# Fitting a helical minibinder to the fatty acid-binding protein DegV

This site asks a binder to cover nonpolar surface without stranding the charges beside it. On the target, the fatty acid-binding protein DegV from Oscillospiraceae, aromatic and aliphatic side chains lie among carboxylates and other polar groups, mostly on helices and loops.

Target sequence: MKNYCLMTDATAELTPELAQELDVVVLPMPLDLDGKAYQFTSFDDKLSAHDFYDHLRAGKSAHTSQINEATYMEYFEKYLQQGIDILYLCFSSGLSNTYCAACRCAEELRRKYPERTLECVDTLCASAGEGLLVYTCANMRKSGTPLEEVKQWAYDHRDTVCQCFKVDELEHLRRGGRISTTTAVIGSALQIKPILVVNHEGKLEVVAKARGRKRARDYLLQIIEKHLLNTPENDTIFIGHGDTLEEAQSLAADIQKNLPQIKRTIIVPIGPIVGTHVGPGMMDLLFYGTDRMCRLR

Starting minibinder, 83 residues: MSDLEERGRRFLRFAEENGTPEERRRVRRVVRGALRRFRELLRRTGRRHPLTPEEKELRAEIVFAFYALKRKIRRRRLRARRR

Every structure and outcome here is computed, with each verdict resting on a predicted interface rather than an assay.

The binder works mainly through helix 3. Its Phe64 sits among target Trp153, His157, Leu229, Thr231, Glu233, Asn234 and Tyr288, a cluster I will call the pocket. Its Lys70 and Arg74 pair with target Glu149, while Arg7 reaches from helix 1 to target Asp156. Each round makes replacements in the running best binder, initially the starting design.

## The pocket and Glu149

In round 1, Phe64 to Asn with Ala68 to Gly is expected to weaken binding greatly. The originals touch the pocket and target Glu233, respectively, but the variant cannot be placed reliably. Lost nonpolar bulk and a more flexible helix could both contribute.

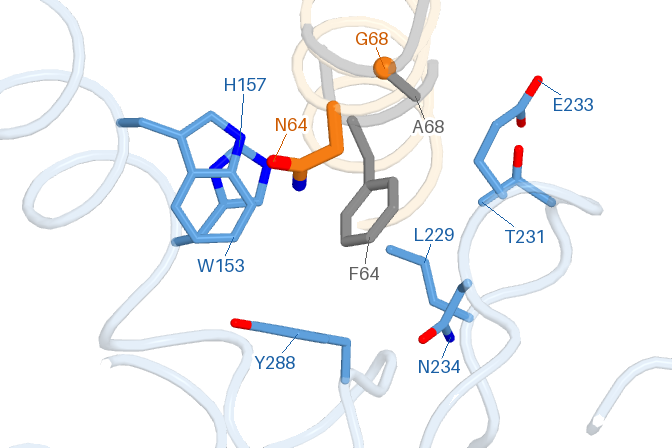
Phe64 to Asn and Ala68 to Gly laid onto the earlier pose, with old side chains gray, new ones orange and target residues, including Trp153 and Glu233, blue. In every panel, a dashed line is a polar contact in that particular model; the text follows the consensus of the predictions, so the two can differ.

Round 2 tries Phe64 to Tyr, and the predicted consequence is much weaker binding. No dependable arrangement emerges. Only a hydroxyl has been added, so I infer that the pocket lacks room or a partner for it.

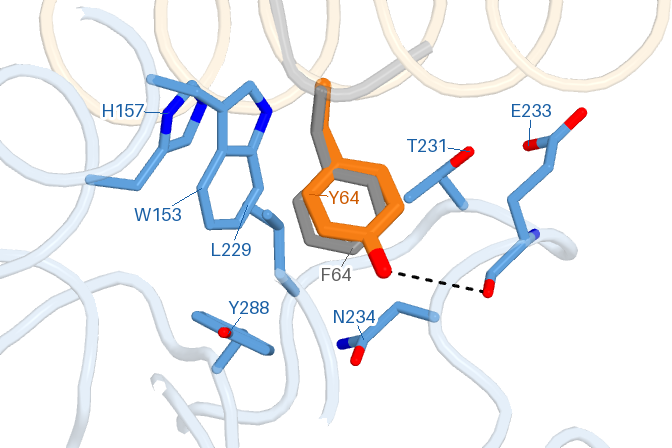
Phe64 to Tyr among target Trp153, His157 and Tyr288.

The thing to know about round 3, Lys70 to Tyr, is that it sharply weakens the modelled interaction. A neutral ring cannot reproduce lysine's salt bridge to target Glu149, which may be why the binder's position becomes uncertain.

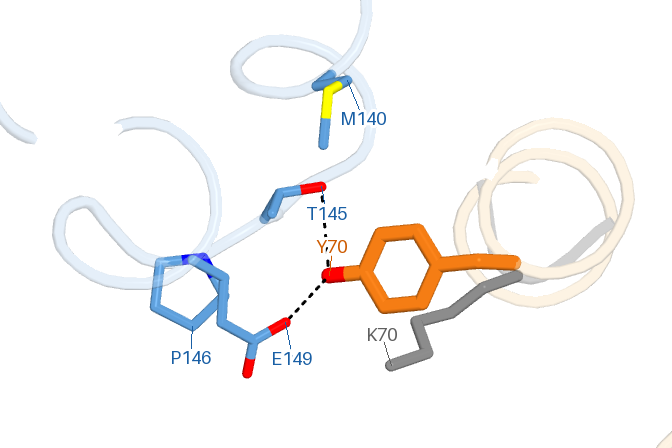
Lys70 to Tyr near target Met140 and Glu149.

## The flanks of the pocket

With Glu57 to Arg and Ala68 to Val in round 4, the predicted grip is about as tight as before. The two positions still touch target Thr290 and Glu233, respectively, and binder Glu61 gains a hydrogen bond to the target's Asn230 backbone. The pair seems tolerated but is not carried forward.

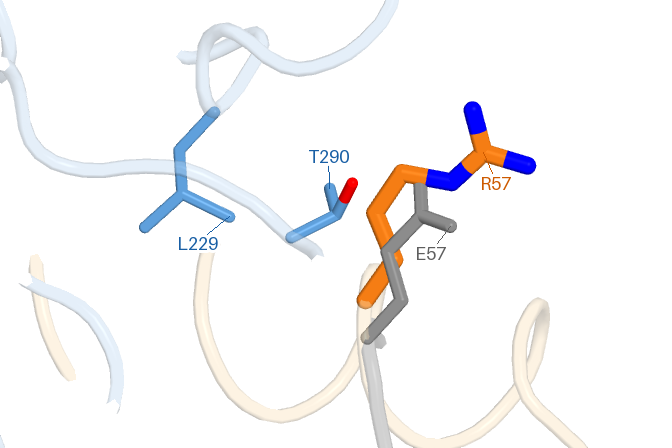
Glu57 to Arg beside target Leu229 and Thr290.

In round 5, Arg7 to Met with Tyr67 to Ile is expected to weaken binding severely. The binder sits differently: position 7 trades its salt bridge with target Asp156 for contact with Trp153, and position 67 leaves target Met140, Glu149 and Trp153 for Tyr135, Thr136 and Asn139. Either the lost charge or the lost ring could drive the move.

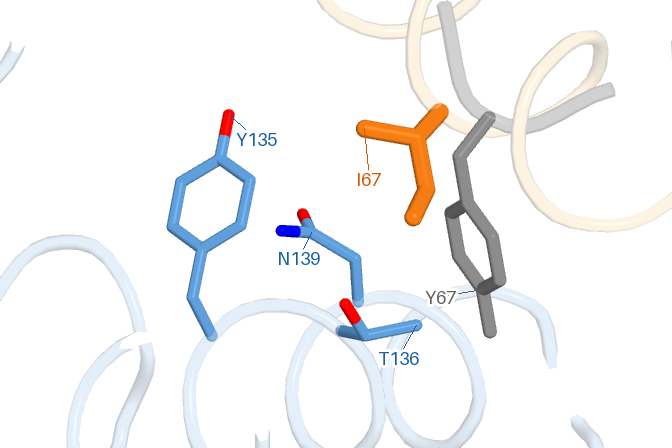
Tyr67 to Ile near target Tyr135, Thr136 and Asn139, with the old binder laid onto the new pose.

The computed consequence of Ala60 to Gly, round 6, is greatly weakened binding. Alanine only grazes target His157, Thr160 and Leu229, and glycine still brushes Leu229. Such light contacts explain little; I suspect glycine destabilizes helix 3.

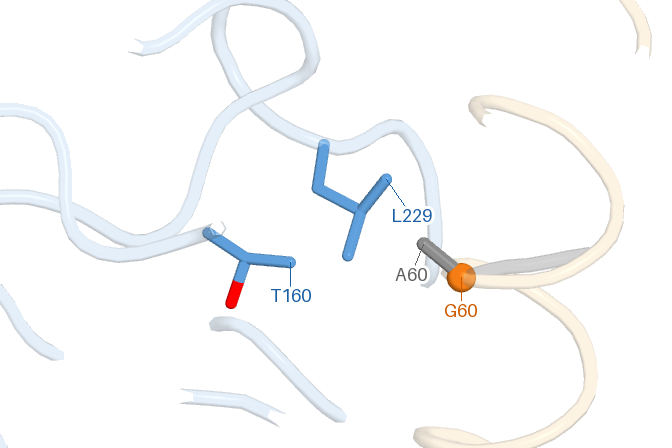
Ala60 to Gly beside target Thr160 and Leu229.

## Inside the pocket

Round 7's replacement, Phe64 to Leu, substantially weakens the predicted interaction. The ring's pocket contacts give way to an unresolved placement. Leucine is nonpolar too, so hydrophobicity alone appears insufficient, and its short, branched shape may fit poorly.

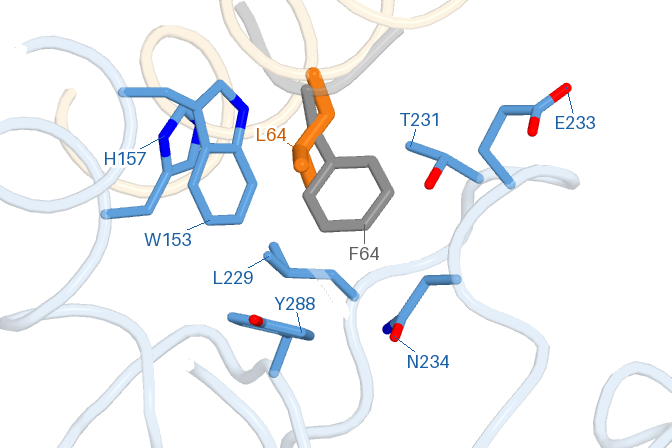
Phe64 to Leu among target Trp153, Leu229 and Tyr288.

With Phe64 to His and Leu78 to Lys in round 8, the modelled grip is far looser. The originals contact the pocket and target Ser143, respectively; the variant yields no trustworthy contacts. A polar ring may suit the pocket badly, though the lysine could share the blame.

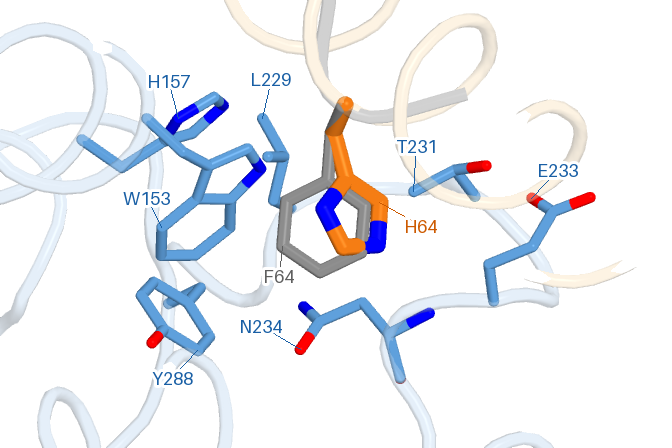
Phe64 to His laid onto the earlier pose, among target Trp153, His157 and Tyr288.

## The helix carrying Asp156

In round 9, Val63 to Phe is expected to improve binding. Valine rests against target His157, whereas phenylalanine lies against Asp156, plausibly covering more of that helix with its broad face. This variant becomes the running best.

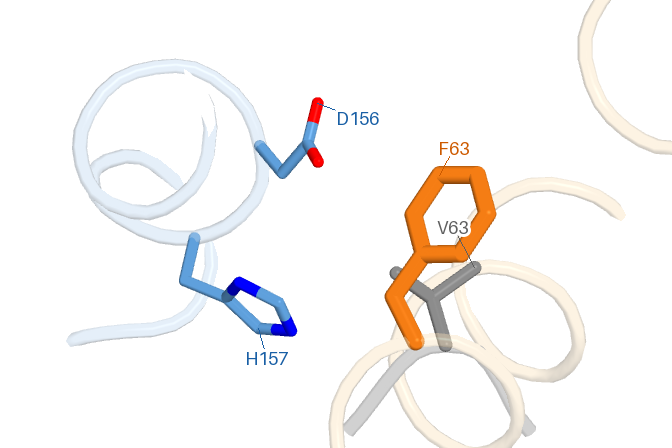
Val63 to Phe beside target Asp156 and His157.

Round 10 combines Arg7 to Tyr with Arg71 to Leu, and the predicted consequence is much weaker binding. Arg7 touches target Gln152 and pairs with Asp156, while tyrosine merely skims Glu149. Leu71 keeps target Ser143 and adds Asn139. The binder shifts, pulling its Phe63, Phe64 and Tyr67 off target Asp156, His157 and Trp153, respectively. New salt bridges from binder Arg10, Arg26 and Lys56 to target Glu149, Glu233 and Asp159 apparently cannot compensate.

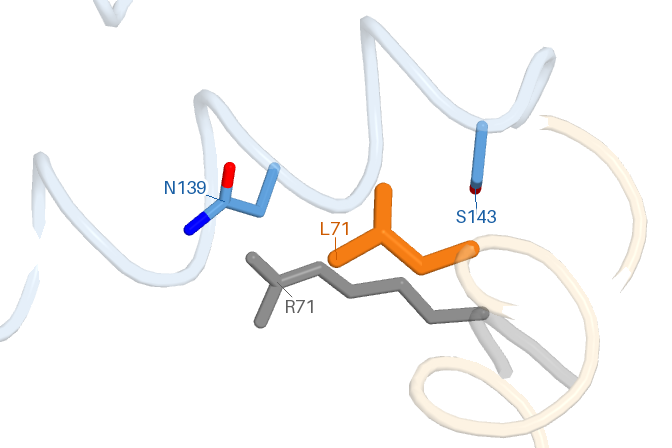
Arg71 to Leu near target Asn139 and Ser143, with the old binder laid onto the new pose.

The thing to know about round 11, Arg7 to His with Leu78 to Ala, is that it greatly weakens the computed interaction. Arg7's contacts with target Gln152 and Asp156, and Leu78's with Ser143, give way to an uncertain placement. Every Arg7 replacement has fared badly, suggesting that its salt bridge matters, although none is tested alone.

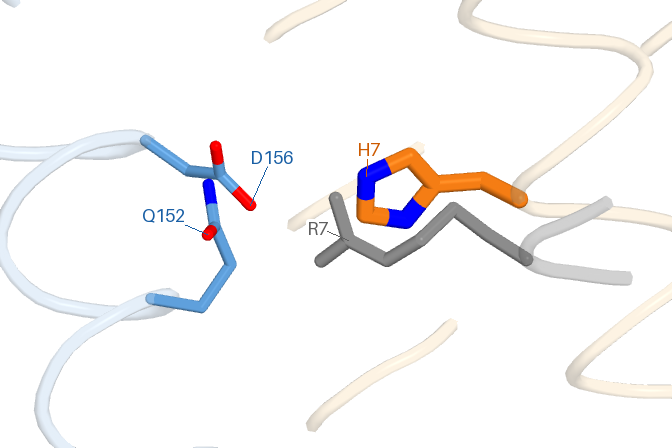
Arg7 to His beside target Gln152 and Asp156.

## The loop from Leu229 to Glu233

After Glu61 to Asp in round 12, the predicted grip is much looser. Glutamate lightly brushes target Leu229, Asn230 and Thr231, and aspartate loses only Thr231. These contacts do not explain so large an effect.

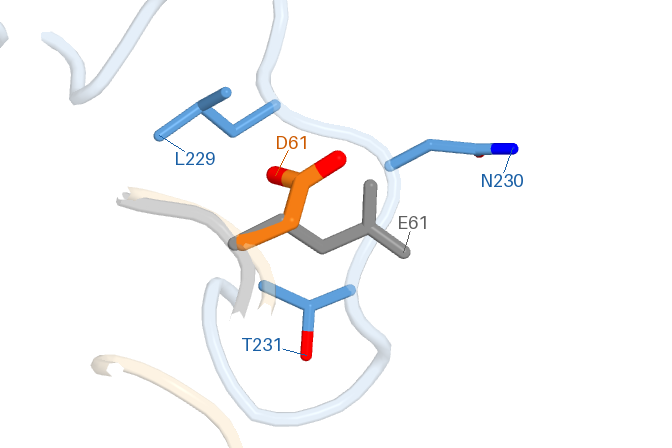
Glu61 to Asp beside target Leu229, Asn230 and Thr231.

In round 13, Glu61 to Ala with Ala65 to Arg is expected to improve binding. Ala61 settles against target Leu229, and Arg65 lies along Glu233 and forms a salt bridge where alanine hardly reached. The binder's Phe64 backbone also gains a hydrogen bond to target His157. A less acidic surface plausibly suits this loop, but neither replacement can be credited alone. Both join Phe63 in the running best.

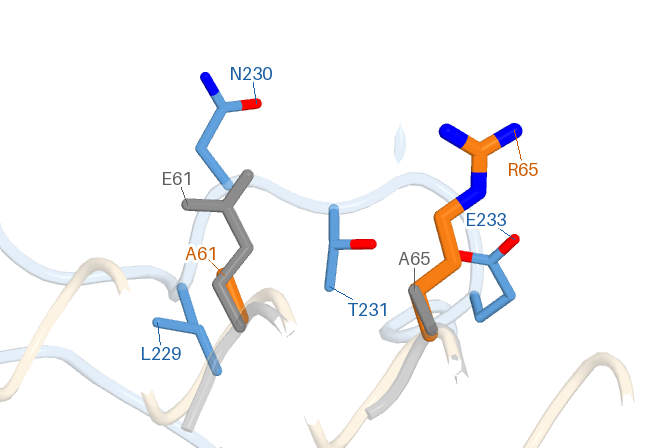
Glu61 to Ala and Ala65 to Arg along target Leu229, Asn230, Thr231 and Glu233.

## Across the site from Glu233 to Ser143

The modelled consequence of round 14, Arg65 to Asn with Arg74 to Met, is severely weakened binding. The arginines form salt bridges with target Glu233 and Glu149, respectively, and Arg74 also touches Ser143 and Thr145. Neutral side chains cannot supply those ion pairs, a likely reason why no convincing complex emerges.

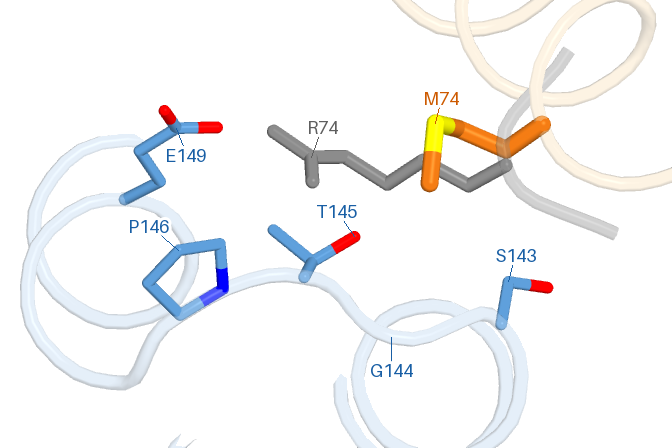
Arg74 to Met near target Ser143, Thr145 and Glu149.

The thing to know about round 15, Phe64 to Met with Arg71 to Val, is that it strengthens the predicted interaction. Met64 keeps target Glu233, Asn234 and Tyr288 and gains Leu229, giving up Trp153, Thr231 and His157, hydrogen bond included. Val71 retains target Met140 and Ser143, while binder Ala61 picks up Thr231. Flexible, unbranched methionine may adapt where leucine cannot, and valine may suit Met140, but their contributions are not separated. Both replacements are kept.

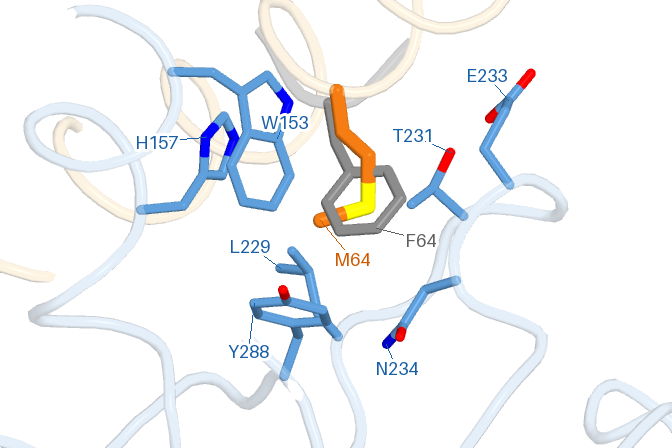
Phe64 to Met among target Leu229, Glu233, Asn234 and Tyr288.

## The whole interface

The round 15 design is the overall best, with predicted binding far better than at the start. It carries Glu61 to Ala, Val63 to Phe, Phe64 to Met, Ala65 to Arg and Arg71 to Val, and its interface is modelled with confidence.

Final sequence: MSDLEERGRRFLRFAEENGTPEERRRVRRVVRGALRRFRELLRRTGRRHPLTPEEKELRAAIFMRFYALKVKIRRRRLRARRR

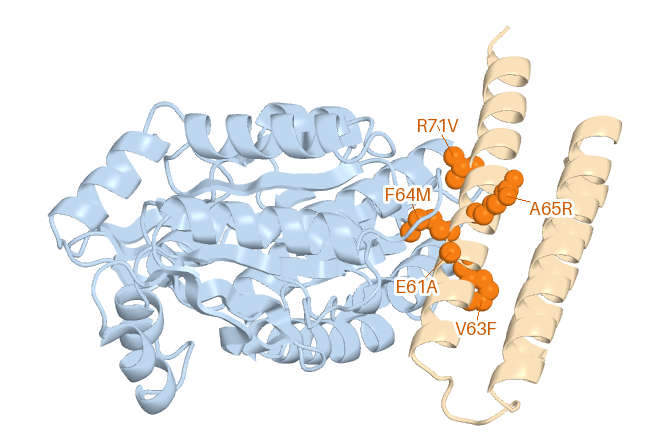
The final complex, with the target pale blue, the binder pale orange and side chains that differ from the start as orange spheres.

The predictions favor a helix with a nonpolar center and positive charges facing the target's acids. Binder position 64 takes phenylalanine or, at least alongside Val71, methionine. Phenylalanine at 63 is the one gain traced to a single replacement. Around them, Ala61 meets target Leu229, Tyr67 covers Met140 and Trp153 while hydrogen bonding to Asp156, and Val71 touches Met140 and Ser143.

The favored charges are binder Arg7 against target Asp156, Arg65 against Glu233, and Lys70 and Arg74 against Glu149, although only Lys70 is tested in isolation. The predictions argue against neutralizing these positions, against leucine or polar side chains at 64, and against glycine at 60 or aspartate at 61.